An antibody Fv against RibF from Geobacillus thermodenitrificans

The starting design was an antibody Fv seated on a patch of helices and loops of RibF, a putative bifunctional riboflavin kinase/FMN adenylyltransferase from Geobacillus thermodenitrificans. All structures and binding outcomes described here were predicted by computation, not measured.

Target sequence: MKVHEANQGLTLPGSVVAIGAFDGVHQGHQAVLRQAVERSRQLGVESVAYTIDPPPRCRFQGSRMLTTLQEKLDRFAVLGLNHAVVAHFDERYAARRVDAFIRELTALNPREVIVGQDFRFGRNREGDVALLRRHFPVRIVQTVCCADGQRISSTRIRELIERGEWEQSTVLLGWPLSS

Starting design: VH: QVQLQQWGAGLLKPSETLSLTCAVYGGSIDLYYWSWIRQPPGKGLEWIGYIFHSGTTDYNPSLKSRVTISVDTSKNQFSLKLNSVTAADTAVYYCARDMGLYAFDYWGQGSLVTVSS VL: DIQMTQSPTSLSASVGDRVTITCRASQGIRSWLAWYQQKPEKAPKSLIYKASSLQSGVPSRFSGSGSGTDFTLTISSLQPEDFATYYCLQWKENPFTFGQGTRLEIK

Predicted starting complex, target first:
Amino acid sequence: MKVHEANQGLTLPGSVVAIGAFDGVHQGHQAVLRQAVERSRQLGVESVAYTIDPPPRCRFQGSRMLTTLQEKLDRFAVLGLNHAVVAHFDERYAARRVDAFIRELTALNPREVIVGQDFRFGRNREGDVALLRRHFPVRIVQTVCCADGQRISSTRIRELIERGEWEQSTVLLGWPLSS
Amino acid sequence: QVQLQQWGAGLLKPSETLSLTCAVYGGSIDLYYWSWIRQPPGKGLEWIGYIFHSGTTDYNPSLKSRVTISVDTSKNQFSLKLNSVTAADTAVYYCARDMGLYAFDYWGQGSLVTVSS
Amino acid sequence: DIQMTQSPTSLSASVGDRVTITCRASQGIRSWLAWYQQKPEKAPKSLIYKASSLQSGVPSRFSGSGSGTDFTLTISSLQPEDFATYYCLQWKENPFTFGQGTRLEIK
Repeated sequence: MKVHEANQGLTLPGSVVAIGAFDGVHQGHQAVLRQAVERSRQLGVESVAYTIDPPPRCRFQGSRMLTTLQEKLDRFAVLGLNHAVVAHFDERYAARRVDAFIRELTALNPREVIVGQDFRFGRNREGDVALLRRHFPVRIVQTVCCADGQRISSTRIRELIERGEWEQSTVLLGWPLSS
Repeated sequence: QVQLQQWGAGLLKPSETLSLTCAVYGGSIDLYYWSWIRQPPGKGLEWIGYIFHSGTTDYNPSLKSRVTISVDTSKNQFSLKLNSVTAADTAVYYCARDMGLYAFDYWGQGSLVTVSS
Repeated sequence: DIQMTQSPTSLSASVGDRVTITCRASQGIRSWLAWYQQKPEKAPKSLIYKASSLQSGVPSRFSGSGSGTDFTLTISSLQPEDFATYYCLQWKENPFTFGQGTRLEIK
């Protein structure tokens, strides 16, 4: 897997791009990323994980990261991604116009863009799936739920870790926790 | 085929407020940025600012203290106000669609605004 | 702010000539540069976007090249209707900034 910074201007002749913070690369994230790998193989193009570091919740709310950037990238590699594009998330990045993000994606020539159900981007979260679909084919991956019917999320996994519920957190995450 | 048509008062006295409106035909104002650009007589082009259909604005720092851009999505229109004009504000003012990938692809016809002494 | 510097400021040429106009950015803008043509008392007209992509309806004698900081607009065989002022625009980041213009006059 090749790793790129978003500002380096990676250009591909075609791609399938999965987008998200992917903190922890939990089983819900894995559903998005595996679909990107599968679709890229079907279309004969390369797969890209476009990810944000640090995650917005960690930057704005002080939430603890589930993984380091390197741990996240290693998990992408295990899932079979060809490329990772890492965007540095700060106040300048959060204030960008929606078209700044569209321009970055355009260089990758996406045959499909794969996002989770609640995907938003750009200043004041003004970018949504409708705007993204004006430029690219977009596939939404459905929310992954655990056995109790609740959504698998990084927030819930953090809460389980804080309570010392290690076995449940490992099940939702789908990766071993650090000892 | 998007067309932009603009109107407003063309002759102002110093300290008055410049007010221009731009109407969008053949397309929706939604999901685009809309800019104002000006050109003093015999001079180059200066970007004034933009508005997104949500109401979010950004302005050229050189004009930020005097400029207000607004949008009325029900009328498919956006407008410019420039407070406390001086002779230096004499220019042709243009509205334009900001497409992101195509820069300013559609322009209004221009409005000459003259600030008398 | 990204400053855009055009060269030359003015140019005299004859019909049929090959004309080259350059634009330099004060910092890297990748390919986020556009070229505009403006005739007296008219709104600017889009010629080139994304440094090298020809706008619909623009004659093929117009071409753009470059990336990063140095960009070129070329008119391969000048026609009478091409006498105008030409502007480059960076649209990578706010504030969006134009070059000072290049006036192309008939010799």

Antibody residues are marked HC (heavy chain) or LC (light chain) and numbered sequentially along each chain; unmarked residues belong to the target. HC Y33, HC Y50 and LC F96 surrounded R97, which formed a salt bridge with HC D98, while HC L101, LC W32 and LC W91 lay against R103. The first heavy-chain loop reached L131 and R134, and the second met R123, N124 and E126. Each round made substitutions in the incumbent, the best design up to that point.

Round 1 combined HC L31F with LC K50H. The leucine had rested on L131 and R134, hydrogen bonding to the latter through its backbone, and the lysine had grazed T106. The variant underperformed the starting design in silico. It had no reliable pose, so neither substitution could be singled out.

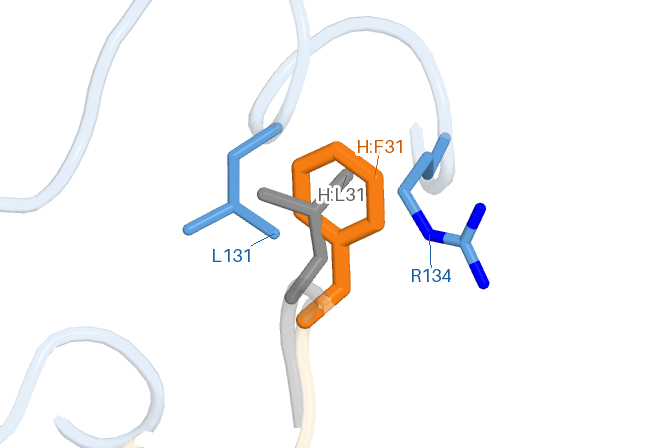
HC L31F beside L131 and R134, with the old side chain in gray, the new one in orange and target residues in blue. Here and below, any dashes link polar atoms that lie close in one sampled model; a bond that most other predictions lack is treated as absent in the text.

Round 2 paired HC L31F with HC Y33W, replacing a tyrosine that lay against R97 and V98 and hydrogen bonded to the V98 backbone. The pair was predicted to destabilize the complex. The pose was uncertain; losing the tyrosine's hydrogen bond may have mattered, but HC L31F could also have contributed.

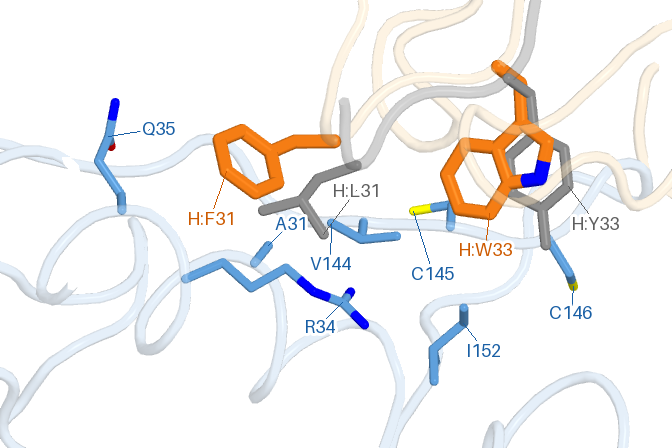
HC Y33W and HC L31F near R34, Q35, C145 and I152, with the old binder overlaid on the new pose.

In round 3, LC W91E replaced a tryptophan that touched R103 and bonded to it through the backbone. This design also underperformed in silico, leaving the incumbent in place. No dependable pose emerged, but a broad ring may suit this arginine better than a simple opposite charge.

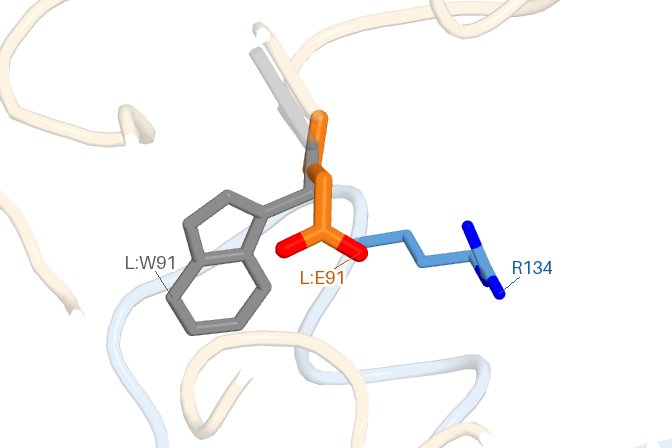
LC W91E and R134, with the old binder overlaid on the new pose.

Round 4 made HC L31Y, at the leucine against L131 and R134, and LC K92D, at a lysine that brushed R103. Together they were predicted to stabilize the complex greatly, and the variant became the incumbent. The tyrosine kept both packing partners, while the aspartate made no persistent contact. Removing a positive charge near R103 plausibly eased repulsion, although the two contributions were not separated.

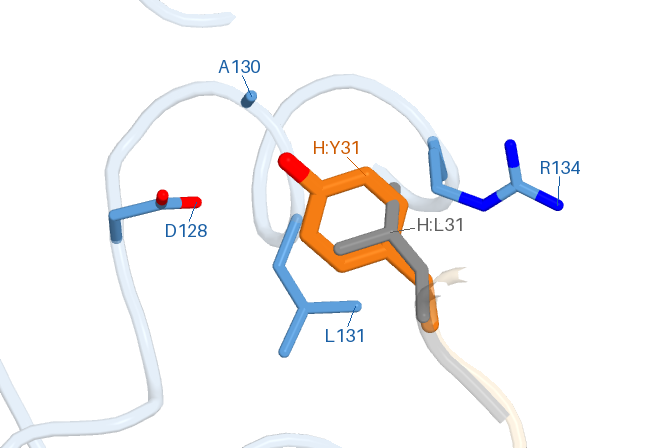
HC L31Y among D128, A130, L131 and R134.

Round 5 introduced HC Y31D and HC Y33D, replacing the rings that covered L131 and R134 on one side and R97 and V98 on the other. In silico, the variant underperformed by a wide margin and was set aside. Its pose was unresolved. Short carboxylates probably could not replace aromatic packing on leucine and valine, even with arginines nearby.

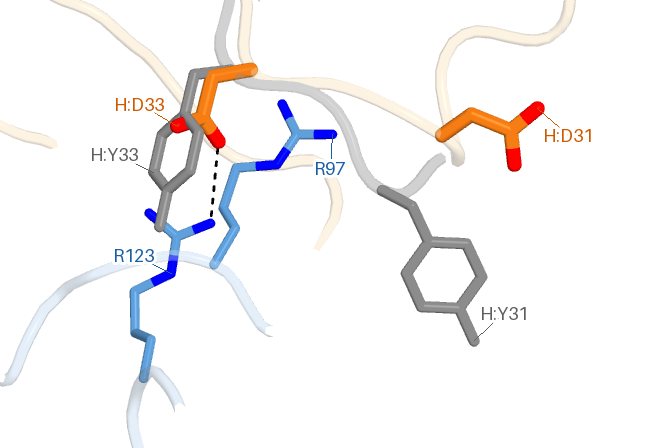
HC Y33D and HC Y31D with R97 and R123, the old binder overlaid on the new pose.

Round 6 tested LC E93R, at a glutamate with no lasting target contact. The substitution was predicted to destabilize the complex and was dropped. The arginine found no steady partner either, so contacts did not explain the result. Longer-range repulsion from this arginine-rich surface was one possibility.

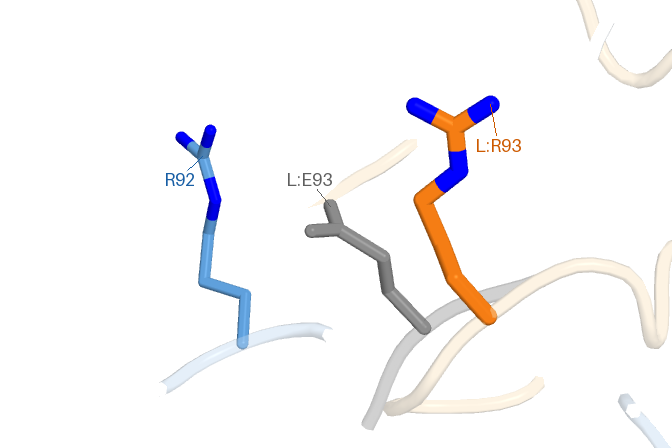
LC E93R shown with target R92.

Round 7 brought together HC F52W and LC W91Y, whose original rings lay against V98 and E126, and against R103, respectively. The variant outperformed the incumbent in silico and replaced it. HC W52 kept both neighbours and also reached L131, while LC Y91 stayed against R103 and made a backbone hydrogen bond that the preceding incumbent lacked. Wider hydrophobic coverage, that bond, or both could have accounted for the gain.

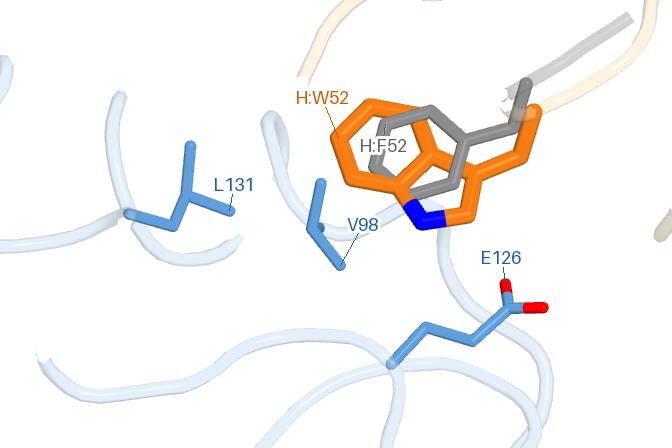
HC F52W beside V98, E126 and L131.

In round 8, HC W52E exchanged the tryptophan spanning V98, E126 and L131 for glutamate. Strong destabilization was predicted, and the tryptophan stayed. No trustworthy pose was obtained, but the change presumably removed nonpolar packing and brought a negative charge toward E126.

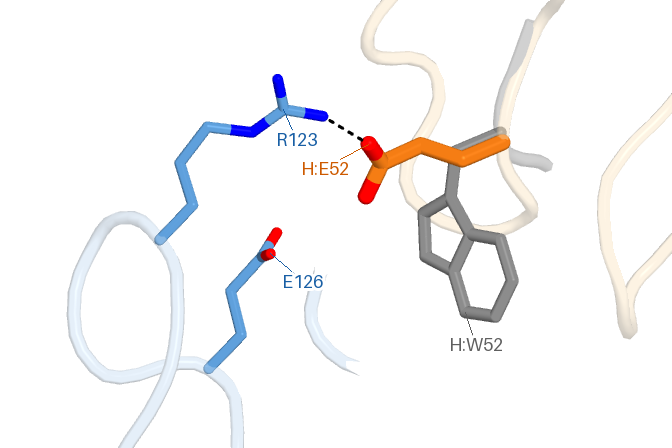
HC W52E with R123 and E126, the old binder overlaid on the new pose.

Round 9 made HC W52M, offering the same three target residues a flexible nonpolar side chain. It too underperformed badly in silico and gave no reliable pose. Since methionine is uncharged, repulsion could not explain both losses; the position appeared to need a broad aromatic face.

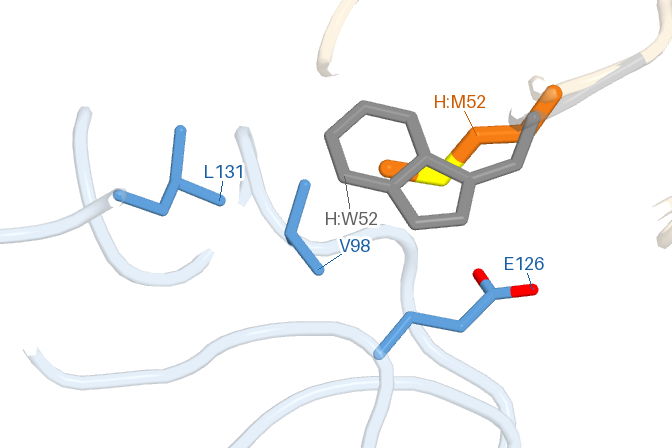
HC W52M beside V98, E126 and L131.

Round 10 coupled HC T56H with LC F96Y. The threonine had touched R123 and E126 and hydrogen bonded to N124 and E126, and the phenylalanine had rested on R97. The combination was predicted to destabilize the complex and was not kept. Histidine bonded to R123 and N124 but gave up E126, and tyrosine traded packing on R97 for a hydrogen bond. HC T57 also lost its backbone bond to R123, and HC D98 came close to the like-charged D99. The new bonds apparently did not repay these costs.

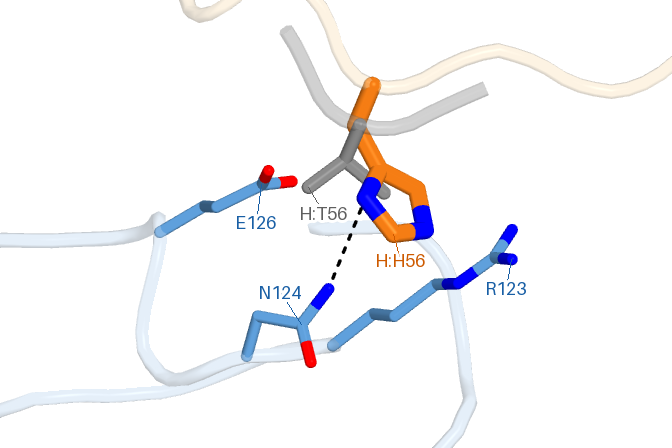
HC T56H among R123, N124 and E126.

Round 11 applied LC Y91W and LC F96M to the rings against R103 and R97, respectively. This variant underperformed the incumbent heavily in silico. Tryptophan preserved the R103 contacts, but methionine only skimmed R97, and hydrogen bonds from HC T56 to N124 and HC G100 to R103 disappeared. Because earlier incumbents had tolerated LC W91, losing the ring at LC 96 seemed the likelier cause, though it was not tested alone.

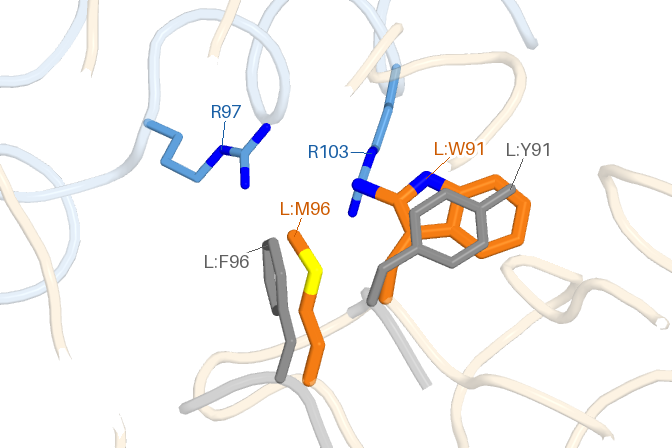
LC Y91W and LC F96M beside R97 and R103.

Round 12 joined HC M99W, at a methionine without a steady partner, to LC F96W, at the ring on R97. The pair was predicted to stabilize the complex substantially and was carried forward. HC W99 lay against V98, D99, I102, L131 and H135, and LC W96 remained on R97. HC Y33 and the HC G100 backbone gained contacts with D99, although HC D98 also approached that acid, HC Y32 lost its bond to R134, and LC Y91 its packing on R103. Filling a largely hydrophobic patch probably drove the gain, but neither tryptophan was examined separately.

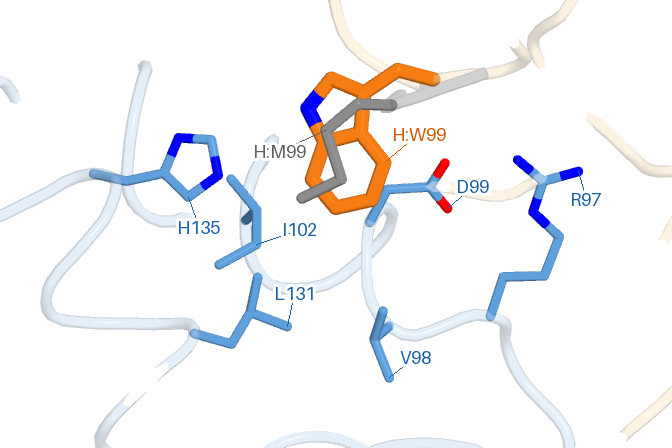
HC M99W among R97, V98, D99, I102, L131 and H135.

Round 13 exchanged aromatics through HC Y31F, against L131 and R134, and HC W52Y, against V98, E126 and L131. Predicted stability was essentially unchanged, and the incumbent stood. Phenylalanine added A130 while tyrosine lost L131; elsewhere, HC Y32 regained its bond to R134 and LC W96 slipped off R97. Gains and losses may have cancelled, suggesting some latitude in ring type.

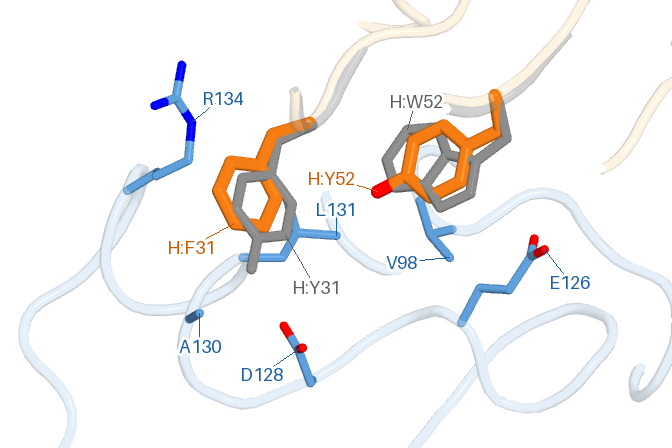
HC Y31F and HC W52Y with V98, E126, A130, L131 and R134.

Round 14 made HC S54R and HC T57D. The serine had hydrogen bonded to E126, and the threonine's backbone to R123. The variant ran about level with the incumbent in silico and was not adopted. Arginine formed a salt bridge with D128 in place of the E126 bond, apparently an even trade, and aspartate kept the backbone bond, which needs no particular side chain.

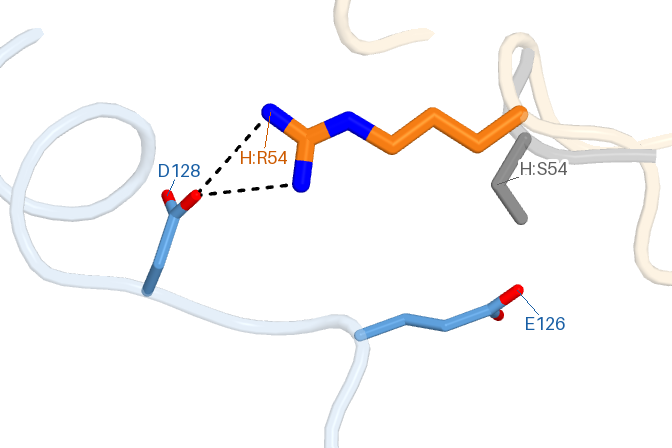
HC S54R beside E126 and D128.

The best design was therefore the one from round 12, carrying HC L31Y, HC F52W, HC M99W, LC W91Y, LC K92D and LC F96W. It far outperformed the starting design in silico, and its interface was modelled with confidence.

Final design: VH: QVQLQQWGAGLLKPSETLSLTCAVYGGSIDYYYWSWIRQPPGKGLEWIGYIWHSGTTDYNPSLKSRVTISVDTSKNQFSLKLNSVTAADTAVYYCARDWGLYAFDYWGQGSLVTVSS VL: DIQMTQSPTSLSASVGDRVTITCRASQGIRSWLAWYQQKPEKAPKSLIYKASSLQSGVPSRFSGSGSGTDFTLTISSLQPEDFATYYCLQYDENPWTFGQGTRLEIK

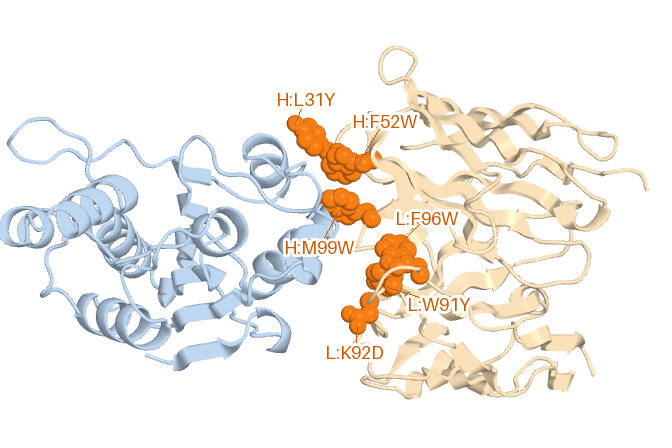
The whole final complex, with the target in pale blue, the binder in pale orange and side chains that differ from the start as orange spheres.

Overall, the predictions favored aromatic coverage of the hydrophobic patch formed by V98, I102 and L131: tryptophan at HC 99, tyrosine at HC 33, and rings at HC 52 and HC 31, where tryptophan with tyrosine did about as well as tyrosine with phenylalanine. They also favored rings against the arginines, with HC Y50 and LC W96 joining the HC D98 salt bridge at R97, and LC W32 and the LC Y91 backbone holding R103. Small hydroxyl side chains at HC 54 and HC 56 suited the loop around E126, although HC 54 accepted arginine alongside HC D57. Acidic residues were preferred to basic ones at LC 93 and, less certainly, LC 92. The predictions went against designs that replaced interface rings with acids or methionine, and, with the cause less clear, against those carrying HC Y33W or the pairing of HC T56H with LC F96Y.